Engineer: Which surface does this 92-residue minibinder cover? The target is the thiol:disulfide interchange protein DsbD N-terminal domain-containing protein from a Bacteroidota bacterium.

Target sequence: MNCCSLFLFVVLSLFGDQQKQFVSFNDTEVRISEEKEILIITLPFTIDEGYHIQAESETLNNLIATEISFEKNGSFDILYYKFSLTNYETVVLNEFSHRVLSDKVEVTLALKFKENKSKKGLGLNGELYYQACDDQRCFFPRSLAFNVAL

Starting binder: MTKEEAGKKYLEQLQRALDGEITPQEFAQSEDVQIYQQFLDQPPNPYEAFREFVLANREFYEENKDKIVEVFGNENDDAKTFVRMVKRILSQ

In silico complex, binder last:
Amino acid sequence: MNCCSLFLFVVLSLFGDQQKQFVSFNDTEVRISEEKEILIITLPFTIDEGYHIQAESETLNNLIATEISFEKNGSFDILYYKFSLTNYETVVLNEFSHRVLSDKVEVTLALKFKENKSKKGLGLNGELYYQACDDQRCFFPRSLAFNVAL
Amino acid sequence: MTKEEAGKKYLEQLQRALDGEITPQEFAQSEDVQIYQQFLDQPPNPYEAFREFVLANREFYEENKDKIVEVFGNENDDAKTFVRMVKRILSQ
């Protein structure tokens, strides 16, 4: 009798929460401009319709603020970054309001090459760490890896 | 099955993964892990339920945190998320 085993496989598929991303990295819409040794890179993300991610640390419900990080590389330095396009909304969860991001998010960073080396063949690896919610519940935090050809 | 019993079975599978008896993927797909995740999947915030579980089992997670990073830290996005959640909770 393998009915219970088959049921569990179906349940796993329905709970795609473990591997499902609520945010996409729009790699074809990356913008790069260069001024001397400094590269200005804009990283575009799209949040799935019906969901939002947290704009700030939220302590009342232990919600995880959206964070971005970049892999260290000996060929360049990250000088700074900021969330440069944000569609802020205020939502209510468990009777507490807080700011969230929805739809489109952009992160702009400044990258400086070391030793005036060519950017050819280099990549910027990074990760977006976020917690998505819909209008009724939140999901486990996610890590979205991304890569940008420089 | 009670939530407490499911949690113990979840930790048994996690220990098997840490010991190399199953892969991180086999851990994530095991029945015992799927059942416990259903208990954790509660409105409004399943992260809060997971946080409570880690803290209730703090000794286990503290003893094994380096191994958790080693086994899960470079597998995939879900495994990286798991590692990040554990490290954040233990630092609080």

Analyst: It covers a stretch near the target's N-terminus, the loops around Asn62 and Phe140, and neighbouring strands bearing Glu67, Glu127 and Tyr129. Every structure and binding effect here is computed, not measured.

Engineer: The first candidate changes proline 43 to alanine and proline 46 to serine. Binder Pro43, in a loop, rests on target Arg137, while Pro46, in helix 4, lies against target Cys138, Phe139 and Phe140. What's the verdict?

Analyst: Favourable: predicted binding improves, and this becomes the reference. The binder shifts, and the Ala43 backbone and Ser46 hydrogen-bond to target Arg137, though binder Asp41 loses its salt bridge there. Ser46 also pairs backbones with target Cys138. Removing the proline rings probably frees the segment to fit this loop, but neither mutation can be credited alone.

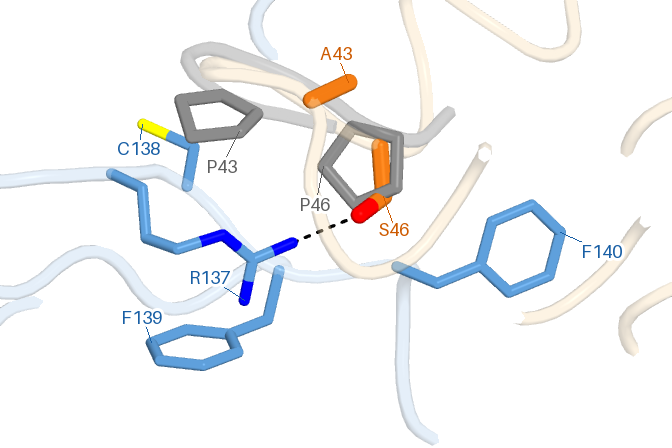
Proline 43 to alanine and proline 46 to serine near target Arg137 to Phe140, with old side chains gray, new ones orange and target residues blue. The close-ups each come from a single predicted structure, whose polar contacts are dashed; a bond that most other predictions lack is treated as absent in the text.

Engineer: In helix 5, binder Met85 contacts target Phe140 and Pro141, and Arg88 touches target Ile64 and forms a salt bridge with Glu67. Do methionine 85 to glutamine and arginine 88 to tyrosine make a better or worse binder?

Analyst: A worse one, by prediction. Gln85 hydrogen-bonds to target Tyr129 but leaves Pro141, and Tyr88 only grazes Ile64. Losing both a charge pair and nonpolar contact probably outweighs the new bond.

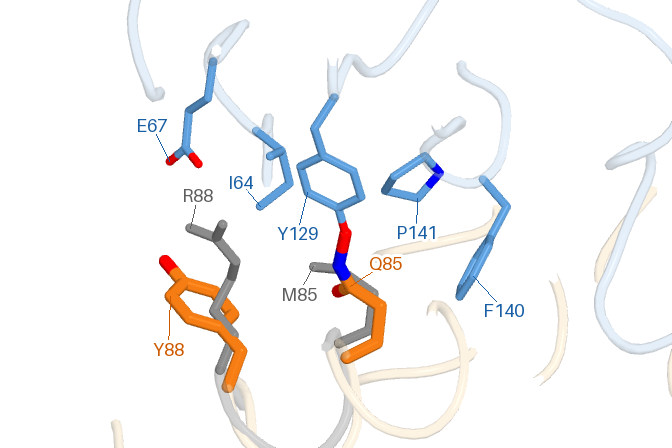
Methionine 85 to glutamine and arginine 88 to tyrosine near target Ile64, Glu67, Tyr129, Phe140 and Pro141.

Engineer: Do phenylalanine 27 to valine and arginine 84 to tryptophan leave affinity intact? Binder Phe27, in helix 2, touches target Phe15, and Arg84, in helix 5, pairs with target Glu127 and leans on Tyr129.

Analyst: No, predicted affinity drops. Val27 has no lasting hold on the target. Trp84 lies against target Ile64 and Tyr129 but cannot form the salt bridge. Either loss could be responsible.

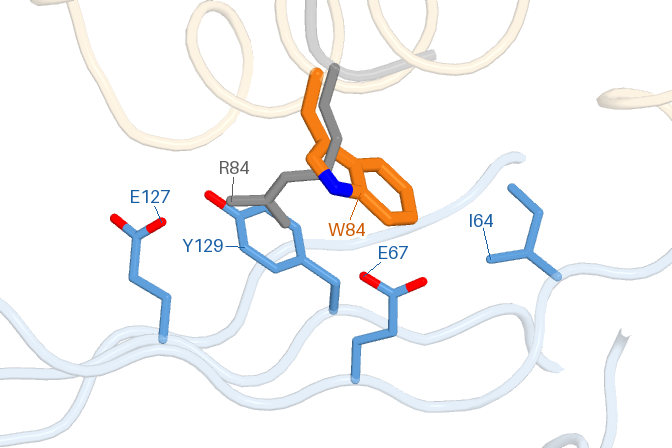
Arginine 84 to tryptophan near target Ile64, Glu67, Glu127 and Tyr129.

Engineer: Binder Glu48, in helix 4, hydrogen-bonds to target Asn62. With glutamate 48 to arginine and arginine 84 to isoleucine, again at the Glu127 salt bridge, is the target held more firmly?

Analyst: No, much less firmly in the prediction. The binder moves, and although Arg48 still touches target Asn62 and Ile84 touches Tyr129, the hydrogen bond and salt bridge are gone. Both candidates lacking Arg84 suffer, suggesting its charge suits this acidic patch, though each carries another mutation.

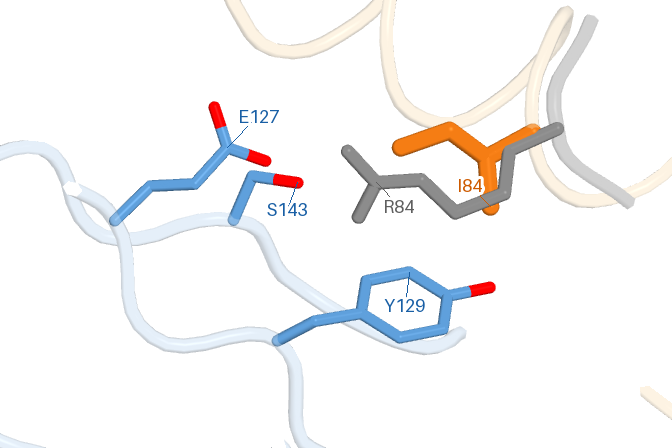
Arginine 84 to isoleucine near target Glu127, Tyr129 and Ser143.

Engineer: What happens with glutamine 37 to histidine and asparagine 45 to aspartate? Binder Gln37, in helix 3, touches target Leu14. The loop residue Asn45 contacts target Cys138 and hydrogen-bonds to Gln131 and the backbone of Asn61 and Asn62.

Analyst: Predicted affinity falls sharply. No reliable binding arrangement emerges, so there are no new contacts to read. I suspect Asp45, which lacks asparagine's hydrogen-bond donor, but this pair cannot establish that.

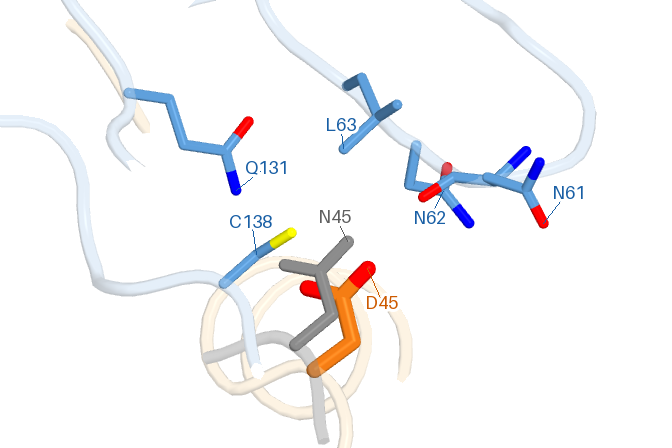
Asparagine 45 to aspartate, overlaid on the reference pose, near target Asn61, Asn62, Leu63, Gln131 and Cys138.

Engineer: Take asparagine 45 to histidine, in that same network, with phenylalanine 72 to histidine, where binder helix 4 meets target Phe15. Is affinity likely to be gained or lost?

Analyst: Likely lost, by a wide margin. The binder settles differently, with His45 against target Arg137 and His72 against Phe7. The Asn45 network disappears, along with backbone bonds from binder residues 41, 43 and 44. A ring may not fit where the small amide sat, though His72 could contribute.

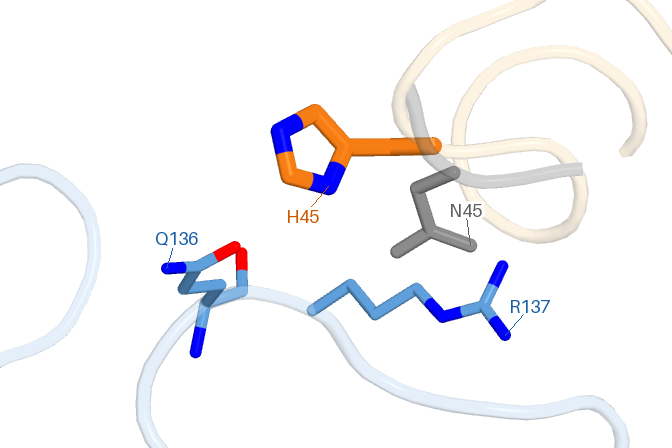
Asparagine 45 to histidine near target Gln136 and Arg137, with the old binder overlaid on the new pose.

Engineer: What's the verdict on glutamine 37 to methionine and aspartate 41 to leucine, both in helix 3? Binder Gln37 touches target Leu14, and the Asp41 backbone bonds to target Arg137.

Analyst: Strongly favourable in the prediction, so both join the reference. Met37 contacts target Phe15, Gly16 and Phe140. Leu41 keeps the backbone bond and rests on target Asp17 and Phe140. Together they probably bury the phenylalanines better, while removing a negative charge that lay near target Asp17 in the starting design.

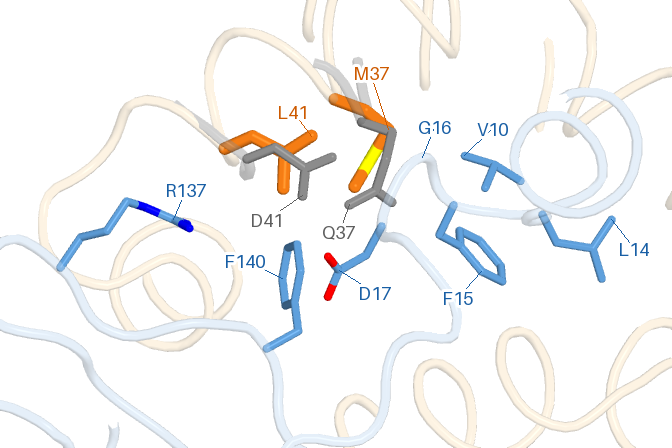
Glutamine 37 to methionine and aspartate 41 to leucine near target Leu14 to Asp17, Arg137 and Phe140.

Engineer: Does asparagine 45 to aspartate alone make a better or worse binder? Asn45 still bonds to target Gln131 and the Asn61 and Asn62 backbone.

Analyst: A far worse one is predicted, again without a dependable pose. This time the mutation is isolated. Aspartate has nearly the same shape, so the likely cause is a negative charge facing backbone oxygens that need a donor.

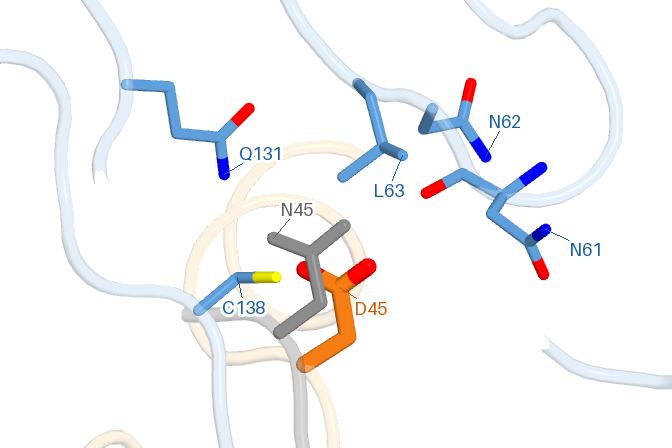
Asparagine 45 to aspartate alone, overlaid on the reference pose, near target Asn61, Asn62, Leu63, Gln131 and Cys138.

Engineer: Binder Leu41 touches target Asp17, Arg137 and Phe140, and Tyr47, in helix 4, lies on target Asn62, Ile64 and Pro141. Does affinity survive leucine 41 to phenylalanine with tyrosine 47 to histidine?

Analyst: No, computed affinity drops steeply. Phe41 keeps only target Phe140. His47 hydrogen-bonds to target Gln131 and the Asn61 backbone but leaves Ile64 and Pro141. Those bonds may be poor compensation for nonpolar contact, and Phe41 may share the blame.

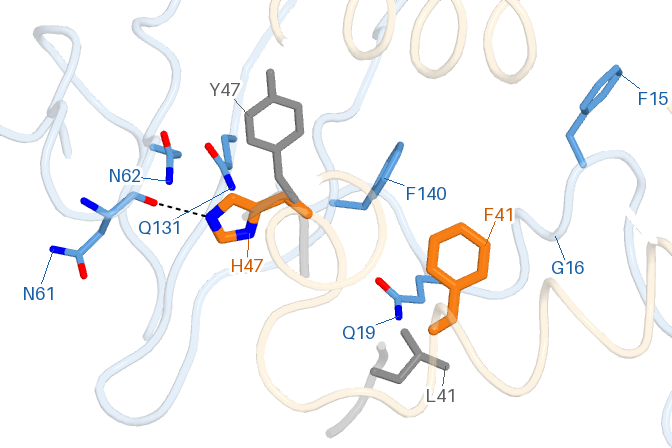
Leucine 41 to phenylalanine and tyrosine 47 to histidine near target Phe15, Asn61, Asn62, Gln131 and Phe140.

Engineer: Binder Ala43 bonds to target Arg137 through its backbone. Does alanine 43 to leucine hold the target more firmly than the reference?

Analyst: No, far less firmly, as modelled. The backbone bond remains and a few contacts even appear elsewhere, so the contacts don't explain this result.

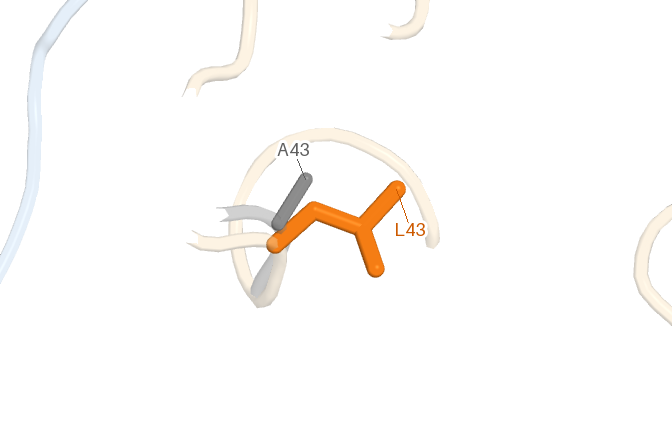
Alanine 43 to leucine, with no target residue close enough to be drawn.

Engineer: What happens with tyrosine 47 to valine and phenylalanine 82 to tyrosine? Binder Tyr47 covers target Asn62, Ile64 and Pro141, and Phe82, in helix 5, touches target Phe15 and Phe140.

Analyst: Predicted affinity falls. Both replacements keep those partners, but binder Met37, Leu40 and Leu41 all lose target Phe140. The smaller side chain or the added hydroxyl may disturb the fit around that ring.

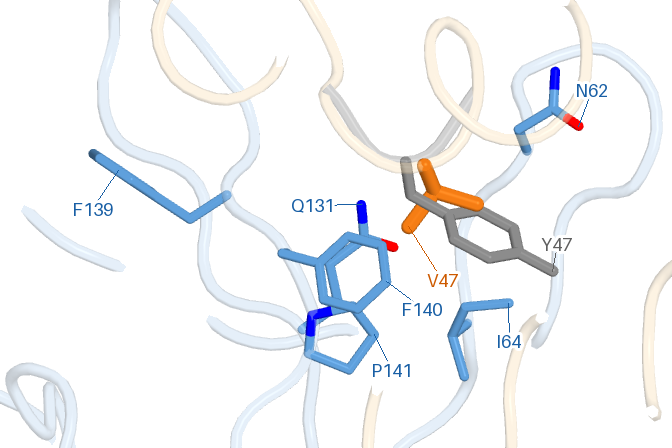
Tyrosine 47 to valine near target Asn62, Ile64, Gln131 and Phe139 to Pro141.

Engineer: Assess tyrosine 47 to leucine, at the same site, with tyrosine 10 to leucine, where binder helix 1 touches target Phe15. Gain or loss?

Analyst: A large loss is expected. Leu10 makes no consistent contact. Leu47 touches target Ile64, Gln131 and Pro141 but not Asn62, and helix 3 again loses target Phe140. Tyrosine's broad ring seems to suit position 47, though all its replacements come with a second mutation.

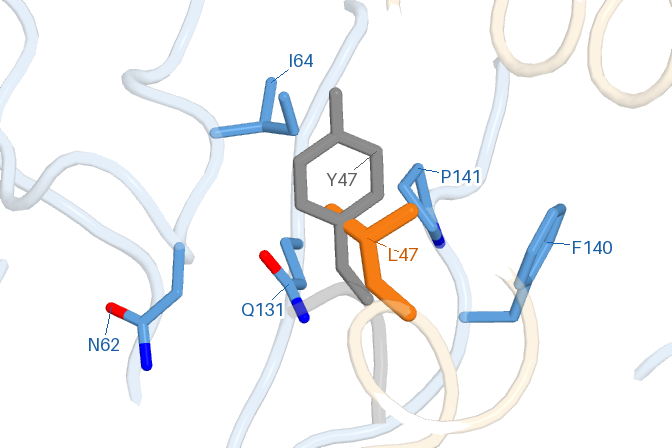
Tyrosine 47 to leucine near target Asn62, Ile64, Gln131, Phe140 and Pro141.

Engineer: Binder Asp78, in helix 5, touches target Ser13 and Gln19. What's the verdict on aspartate 78 to threonine?

Analyst: Neutral. Predicted binding is about the same, and the reference stays. Thr78 touches target Gln18 instead, suggesting the charge isn't essential here.

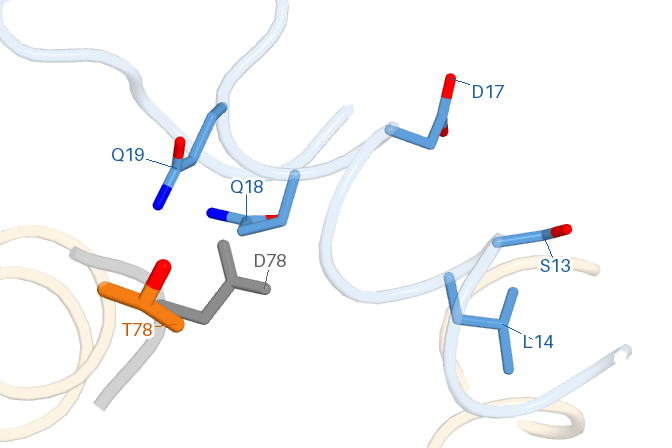
Aspartate 78 to threonine near target Ser13, Leu14 and Asp17 to Gln19.

Engineer: Binder Arg51, in helix 4, only brushes target Asn62. Is arginine 51 to glutamate better or worse?

Analyst: Neither; predicted binding stays comparable, so it isn't kept. Glu51 just skims target Asn61 and Asn62, and such light contact probably explains why reversing the charge matters little.

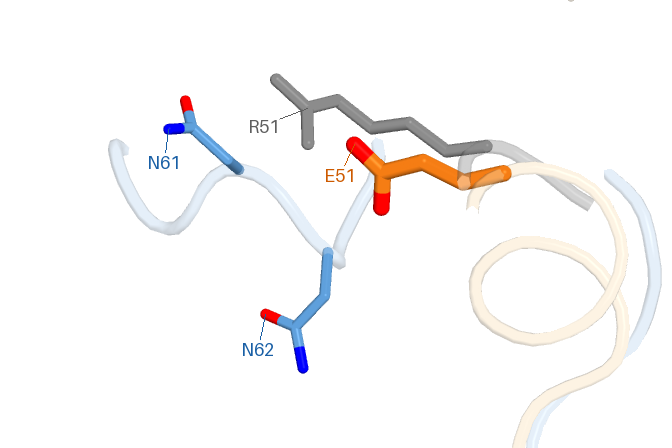
Arginine 51 to glutamate near target Asn61 and Asn62.

Engineer: Do phenylalanine 53 to histidine and threonine 81 to asparagine leave affinity intact? Binder Phe53, in helix 4, makes no regular target contact, and Thr81, in helix 5, lightly touches target Tyr129, Pro141 and Ser143.

Analyst: Yes, predicted affinity is essentially intact, and the reference stands. His53 stays off the target. Asn81 hydrogen-bonds to the target Pro141 backbone, while binder Tyr47 loses target Asn62, so gains and losses may cancel.

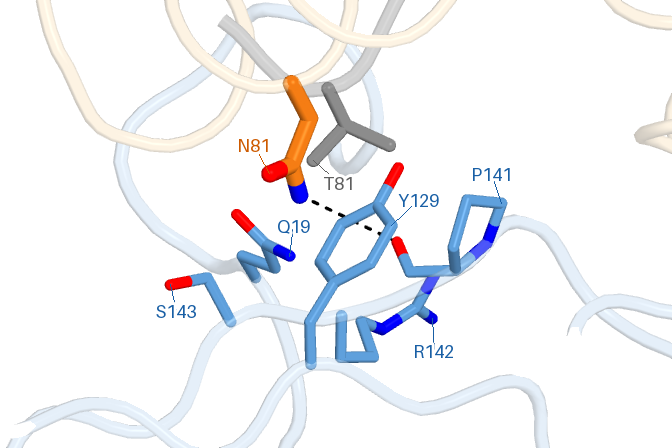
Threonine 81 to asparagine near target Gln19, Tyr129 and Pro141 to Ser143.

Engineer: And threonine 81 to asparagine alone, replacing those same light contacts? Is the target bound more firmly?

Analyst: Yes, more firmly by prediction, and this becomes the reference. Asn81 hydrogen-bonds to target Tyr129 as well as the Pro141 backbone. Its longer amide apparently reaches partners that threonine misses. The comparison suggests His53 masks the benefit, perhaps by altering the binder's own packing.

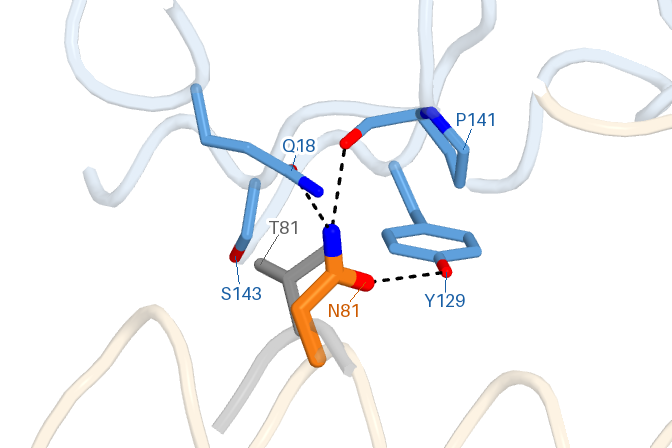
Threonine 81 to asparagine alone near target Gln18, Tyr129, Pro141 and Ser143.

Engineer: Binder Leu41 now contacts target Gly16, Arg137 and Phe140, and Arg88 touches target Ile64 and pairs with Glu67. What happens with leucine 41 to phenylalanine and arginine 88 to glutamate?

Analyst: Predicted affinity falls. Phe41 retains target Arg137 and Phe140, but Glu88 loses the salt bridge, and Asn81 loses its bond to target Tyr129. An acid near the target's glutamates is a plausible cause, although Phe41 also appears in another weakened candidate.

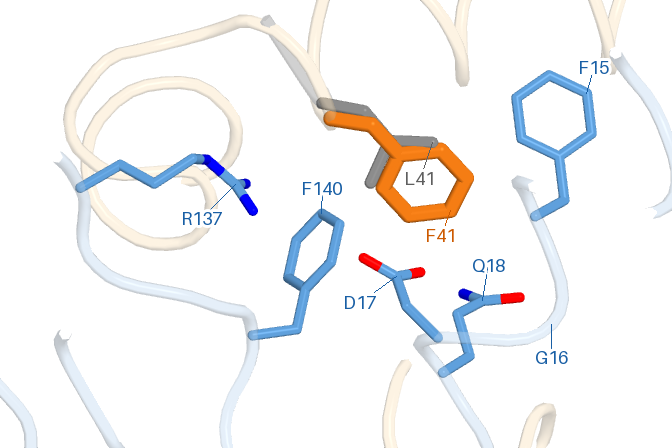
Leucine 41 to phenylalanine near target Phe15 to Gln18, Arg137 and Phe140.

Engineer: Which design is best overall?

Analyst: The one carrying Met37, Leu41, Ala43, Ser46 and Asn81. It is predicted to bind far better than the start, with a confidently modelled interface.

Final binder: MTKEEAGKKYLEQLQRALDGEITPQEFAQSEDVQIYMQFLLQAPNSYEAFREFVLANREFYEENKDKIVEVFGNENDDAKNFVRMVKRILSQ

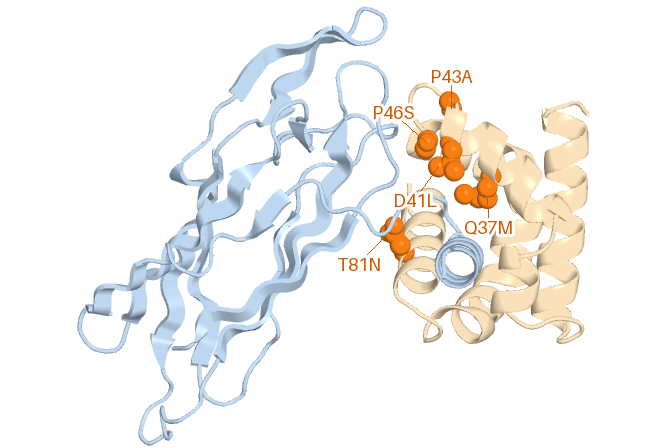
The whole final complex, with the target pale blue, the binder pale orange and side chains that differ from the start as orange spheres.

Engineer: So what does this target want from a binder?

Analyst: The predictions favour nonpolar cover over target Phe15 and Phe140, supplied by binder Met37, Leu40, Leu41, Phe50, Phe82 and Met85. They favour small residues at binder positions 43 and 46, where the backbone follows target Arg137 and Cys138. Neutral amides suit position 45, beside target Asn62 and Gln131, and position 81, beside target Tyr129 and Pro141. With less certainty, because those mutations come in pairs, they favour tyrosine at 47 over target Ile64 and Pro141, and arginines at 84 and 88 facing target Glu67 and Glu127. Binder positions 51 and 78 tolerate the changes tried. The clearest things to avoid are aspartate at 45 and leucine at 43, followed by phenylalanine at 41 and giving up nonpolar cover or those salt bridges.